The target was a diadenosine tetraphosphate (Ap4A) hydrolase of the HIT family, from an unclassified Candidatus Dependentiae bacterium. Its binding site combined a helix bearing both hydrophobic and charged side chains, neighboring strands, and an acidic loop.

Target sequence: MVRVMDIKNCIFCKIIAKEIPSDIILENDDILVIKDLHPKAPIHYLIIPKKHIVNIKELHDADLLNAAQIMIAARELSRKLSGDGSFRLIMNNGADSGQSVFHMHCHFLSGKKMLDF

The binder was a 124-residue nanobody, which began as: EVQLVESGGGLVQPGGSLRLSCAASGFIISLYAMSWVRQAPGKGLEWIGRIRTGGKTKYNPSLKSLVTISRDNSKNTLYLQMNSLRAEDTATYYCAKLDFFYFEDDHFGNVDYWGQGTTVTVSS

Predicted structure:
Amino acid sequence: MVRVMDIKNCIFCKIIAKEIPSDIILENDDILVIKDLHPKAPIHYLIIPKKHIVNIKELHDADLLNAAQIMIAARELSRKLSGDGSFRLIMNNGADSGQSVFHMHCHFLSGKKMLDF
Amino acid sequence: EVQLVESGGGLVQPGGSLRLSCAASGFIISLYAMSWVRQAPGKGLEWIGRIRTGGKTKYNPSLKSLVTISRDNSKNTLYLQMNSLRAEDTATYYCAKLDFFYFEDDHFGNVDYWGQGTTVTVSS
């Protein structure tokens, strides 16, 4: 069940609206890329659709282009990496799986050899 | 491979109207911002406007009343409608695909691919 009031208190929506500052890496009309405040790798970005979609479970067919844009963003970010452009994407869906901000986002991790998952 | 092919140019009388097309292949135009740019003979580039993902447009203020940018996503085609044409509108017109990440106020630095252009001549 999605709580409607979470939109008003969503930290990512406030960052998108420029109501609070963030370290923006790249942006277009639909996607915001910021640094994670608590990085788990030398490169740790969050790829955030600007539309407030709670997570993958709540993704509607009308939003599929937003999901595609996450993959395009990851590709473009990888082309800016040194070396072979290796990276890991992680999307957590639901609190038990580690989602703490209920605005769909994808972790982009790079810059080191990643552990097995 | 990405290709942009402009068409619809030609000779038009002053006061006339013309619709240019830009057929895109190798990418889905609804996922990117697209621009129209023109270059009059012997002059630099002049930005006409941009259509963003989601369909919102922004225009050069000096051309805003004369032009409309649109697209047909099912045909993967970008359009430029021009009205009330004058001799100073004679130029080669280019469509452009922007980089996925572009800065809104940098009209030329974020172009990923340019078309070959189509020439419009406004003459009696």

All structures and binding outcomes here were predicted by a model, not measured. Residues are numbered sequentially along each chain, without an antibody numbering scheme. At each step, a script mutated the parent, meaning the best binder so far.

## Step 1: Histidine in CDR2

R52H replaced an arginine that formed a salt bridge with target D29. With this mutation, predicted binding stayed about level, and the parent was kept. H52 still touched D29 and hydrogen-bonded to target D30, while binder K58 took up a salt bridge to D29, which probably compensated.

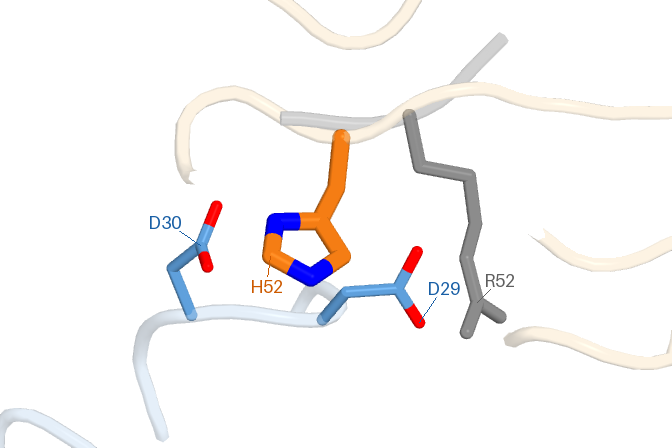
R52H, with the old side chain in gray, the new one in orange, and target D29 and D30 in blue. Here and below, any dashes link polar atoms that lie close in one sampled model; the text counts only contacts that most of the models share.

## Step 2: Across CDR1 and CDR3

S30W, Y32I, F100A and Y102L came together. S30 had grazed target L65, while Y32 and Y102 hydrogen-bonded to target R75 and D29, respectively. F100 lay against Q69, I72 and A73 on the target helix.

Think of this set as a large downgrade to predicted binding. The model found no reliable placement for the binder, plausibly because so much aromatic surface vanished at once.

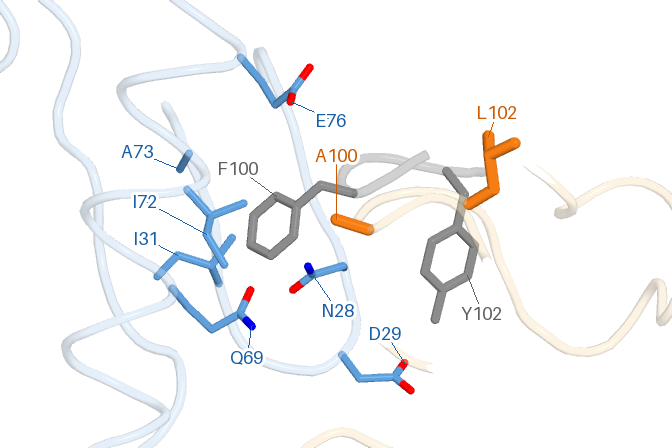
F100A and Y102L near target N28, D29, I72 and A73.

## Step 3: Glutamate at 100

F100E alone changed the ring resting on the target helix. The modelled bond with the target was far weaker than the parent's, with no dependable structure for the complex. Glutamate likely suited this spot poorly, bringing a negative charge beside the target's hydrophobic I72 and acidic E76.

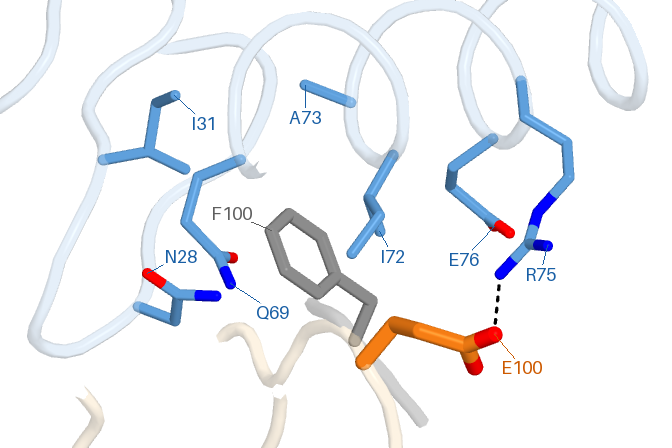
F100E beside target Q69, I72, A73 and E76.

## Step 4: Positions 52, 101 and 102

R52P, F101Y and Y102L altered the residues holding target D29, along with F101, which nestled among target L26, E27, V33, A73 and E76. What they did, basically, was reduce predicted binding. The binder's placement became uncertain, perhaps because neither the proline nor the leucine side chain could hydrogen-bond to the acidic loop.

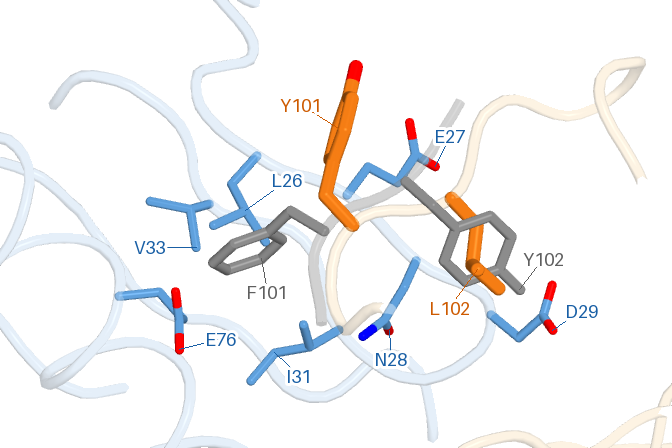
F101Y and Y102L near target L26, D29, V33 and E76.

## Step 5: A pair in CDR3

F100L changed the helix-facing ring, and H107R a residue with no lasting target contact. When both were made, predicted binding fell sharply, leaving no trustworthy pose. Leucine is hydrophobic too, so the ring's size and flatness may have mattered, though H107R could share the blame.

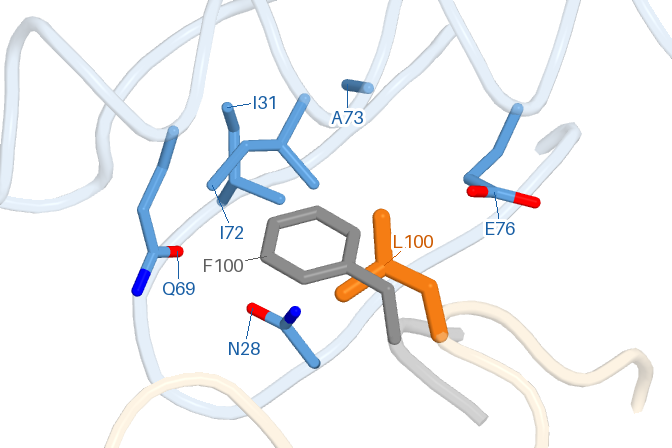
F100L among target I31, Q69, I72 and A73.

## Step 6: Across the three loops

This step combined L31F, R52Y, F100K and E104V. L31 had touched target I72, R52 the acidic loop and F100 the helix, while E104 had no regular partner. The combination was a major downgrade to computed binding, with no clear docking. Burying lysine's charge against the helix was a plausible cost, but was not tested separately.

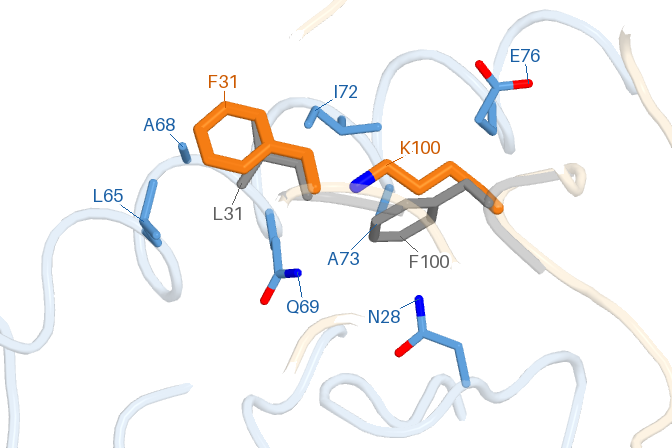
F100K and L31F, laid onto the parent's pose, near target L65, Q69 and I72.

## Step 7: Lysine and leucine

R52K kept the positive charge facing target D29, and F100L kept a hydrophobic residue facing the helix. In this variant, the predicted bond was much weaker than in the parent, and no convincing complex emerged. Suspicion fell on F100L, which was shared with step 5.

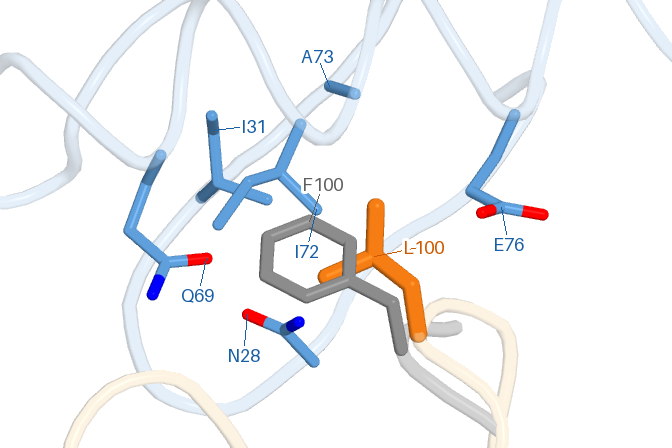
F100L beside target N28, I72, A73 and E76.

## Step 8: Polar residues in CDR3

F101Q and Y102R replaced the ring between the target's strands and helix, and the tyrosine against target N28 and D29. Basically, they left predicted binding as it was, so the starting design remained the parent.

Q101 retained only target L26, and R102 merely brushed target E27 and N28. A small shift may have compensated: binder L31 gained a backbone hydrogen bond to target Q69, and binder F100 traded Q69 for target L26.

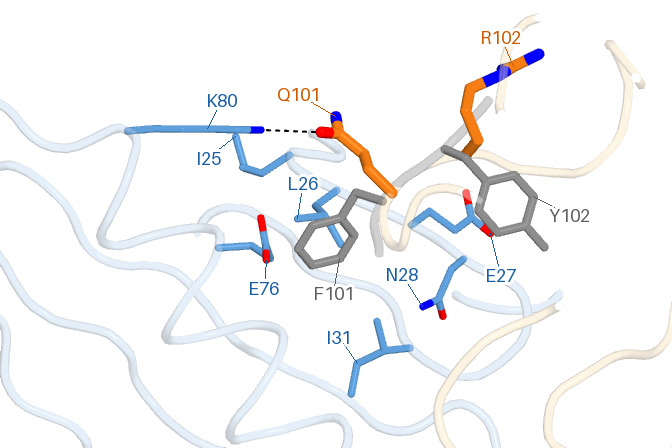
F101Q and Y102R near target L26, E27 and N28.

## Step 9: Phenylalanine in CDR1

L31F enlarged a leucine that leaned on target I72. With this single mutation, predicted binding went up, and the variant became the parent. F31 kept I72 and also reached target L65, apparently covering more of the helix's hydrophobic face.

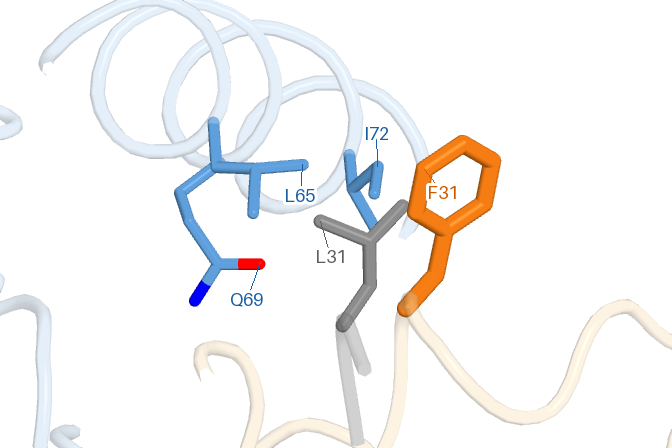
L31F against target L65, Q69 and I72.

## Step 10: Methionine and valine

S30M came with Y102V. In this parent, S30 had no stable contact, while Y102 hydrogen-bonded to target D29 and the backbone of target E27. Think of the pair as a predicted upgrade to binding, and both were carried forward.

M30 settled on target L65, binder F31 added target A68 and Q69, and binder T53 hydrogen-bonded to target D30. V102 only skimmed the target, and salt bridges from binder R50 to D29 and binder R52 to D30 disappeared. Better coverage of the helix may have outweighed those losses.

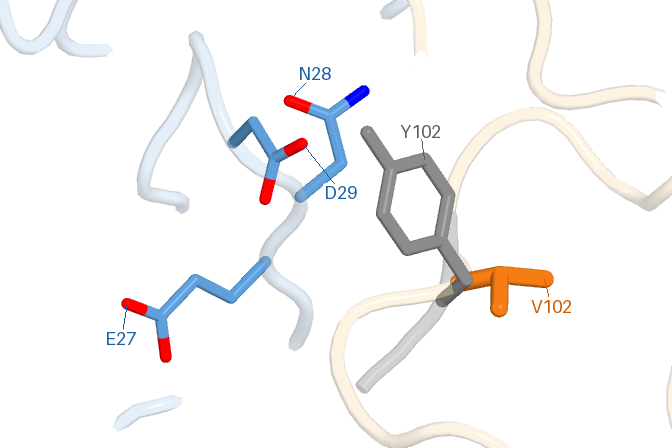
Y102V beside target E27, N28 and D29.

## Step 11: Rings at 31 and 103

F31W and F103H changed one ring lying along target L65, A68, Q69 and I72, and another touching target E27 and N28. The variant's modelled bond was weaker than the parent's. W31 kept the same neighbors, whereas H103 lost steady contact, which suggested a cost at 103 without clearing the tryptophan.

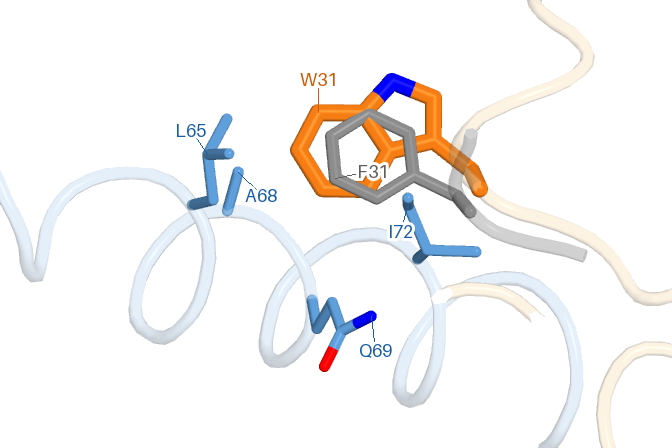
F31W against target L65, A68, Q69 and I72.

## Step 12: Across CDR2 and CDR3

Among G54S, F103Y, E104S and V111I, only F103Y changed a residue in steady contact, with target E27 and N28. What the set did was boost predicted binding, making it the new parent.

Y103 rested on target L26 and K80 and hydrogen-bonded to K80, a role that suits tyrosine's hydroxyl. Binder V102 paired backbones with E27, and binder D99 no longer sat near the like-charged target E76. Any of these could have helped, so no single mutation earned the credit.

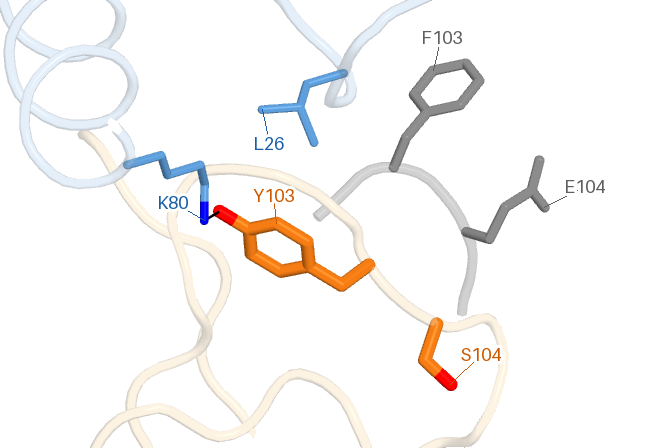
F103Y and E104S near target L26 and K80, with the old binder laid onto the new pose.

## Step 13: Rings at 31 and 101

F31Y and F101W enlarged the phenylalanine along the target helix and the one between helix and strands. When both were made, predicted binding went down.

Y31 lost target Q69, and W101 gained target N28 and I31 but lost L77. Binder M30 left target L65, and binder V102 lost its backbone bond. The bulkier rings may have nudged their neighbors out of place.

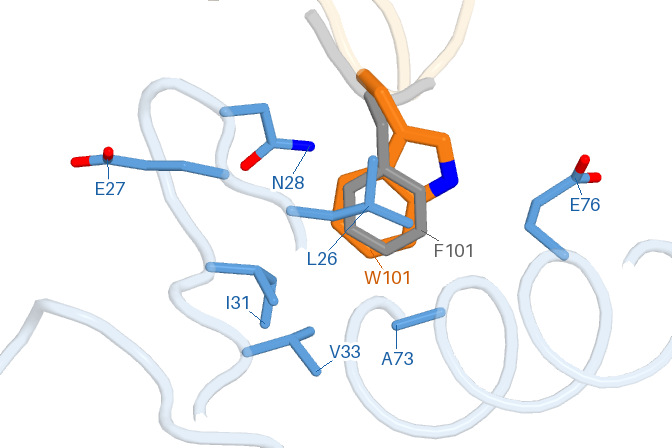
F101W among target L26, I31, V33 and A73.

## Step 14: Positions 56, 100, 102 and 107

Next came K56S, F100L, V102Y and H107R. K56 and H107 had no consistent partners, F100 sat against target I31 and the helix, and V102 held the backbone of target E27. This was a steep downgrade to expected binding, with no credible pose. As in steps 5 and 7, F100L was the likeliest cause, though never isolated.

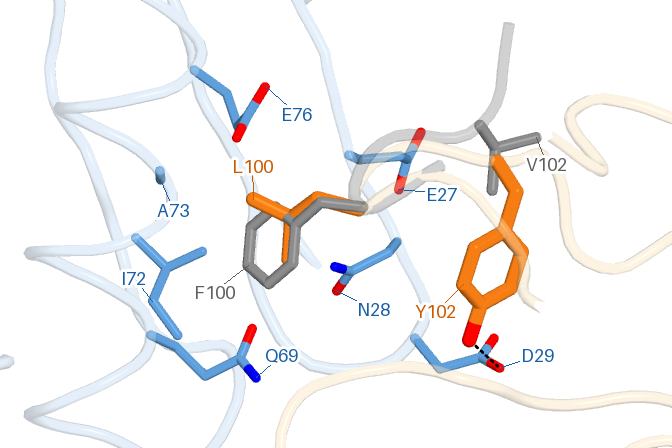
F100L and V102Y near target E27, D29, I72 and A73.

## Step 15: Three tyrosines

R52Y, F101Y and V102Y changed the salt bridge to target D29, the ring reaching target V33 and A73, and the valine beside target N28. The predicted bond was far weaker than in the parent.

Y102 hydrogen-bonded to D29, but Y52 could not replace the salt bridge. Y101 touched only target L26 and K80, and binder Y103 lost K80. Possibly the added hydroxyl at 101 fitted poorly in the hydrophobic recess, and the displaced ring crowded Y103.

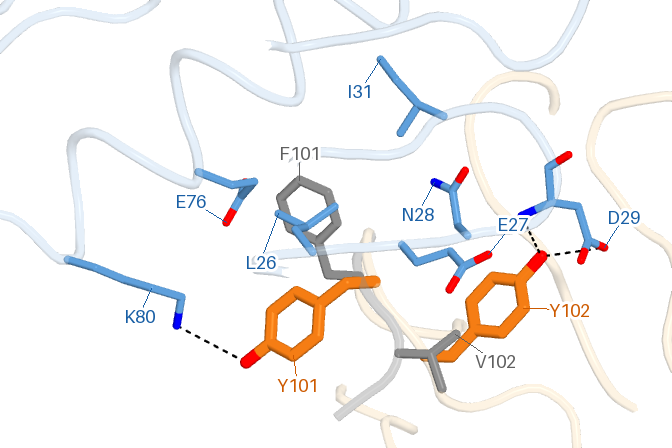
F101Y and V102Y near target L26, E27, D29 and K80.

## Step 16: Positions 28, 30 and 98

I28F, M30L and L98G came together. M30 had touched target L65, while the other two lacked persistent contacts. Their effect was to boost predicted binding, and all three were kept. L30 still met L65, and neither F28 nor G98 engaged the target steadily, so the contacts did not explain the gain.

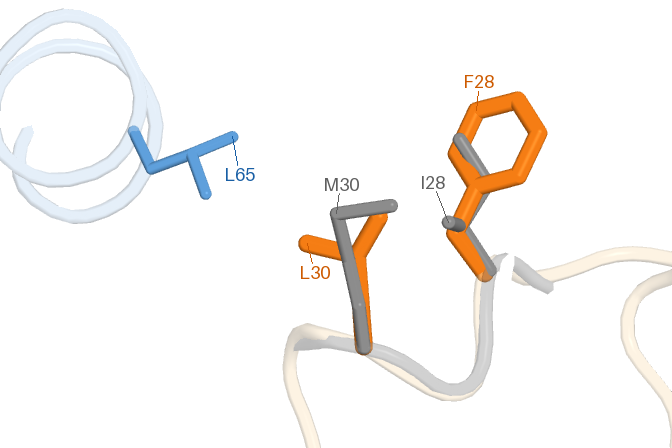
M30L and I28F, shown with target L65.

## The resulting binder

The step 16 variant was the best overall, carrying forward steps 9, 10 and 12, with leucine replacing methionine at 30. It was predicted to bind far better than the starting design, through a confidently modelled interface.

Final sequence: EVQLVESGGGLVQPGGSLRLSCAASGFFILFYAMSWVRQAPGKGLEWIGRIRTSGKTKYNPSLKSLVTISRDNSKNTLYLQMNSLRAEDTATYYCAKGDFFVYSDDHFGNIDYWGQGTTVTVSS

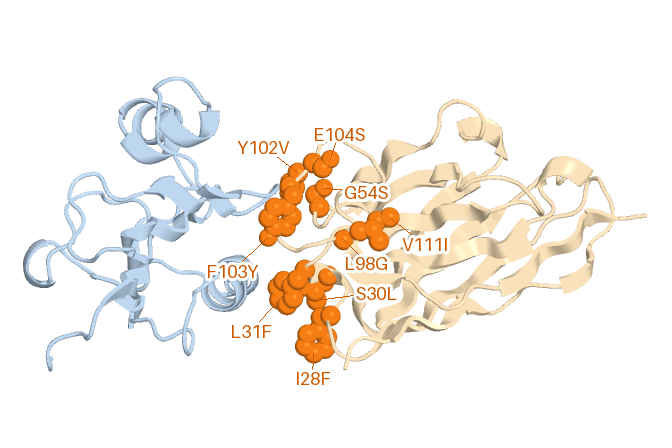
The final complex, with the target in pale blue, the binder in pale orange, and side chains that differ from the start as orange spheres.

## What this target wants

The predictions favored hydrophobic cover for the target helix: phenylalanine at binder positions 100 and 31, and leucine or methionine at 30 against target L65. Along the strands, they favored binder F101 reaching toward target V33, V102 pairing backbones with target E27, and Y103 bonding to target K80. Polar contacts completed the interface, from binder Y32 to target R75 and from binder R52 and T53 to the acidic loop. Histidine was tolerated at 52, as was F101Q together with Y102R.

Above all, the predictions argued against replacing F100, since every variant that did so fared far worse. They also discouraged tyrosine or tryptophan at 31 and 101, although those were only tried alongside other mutations.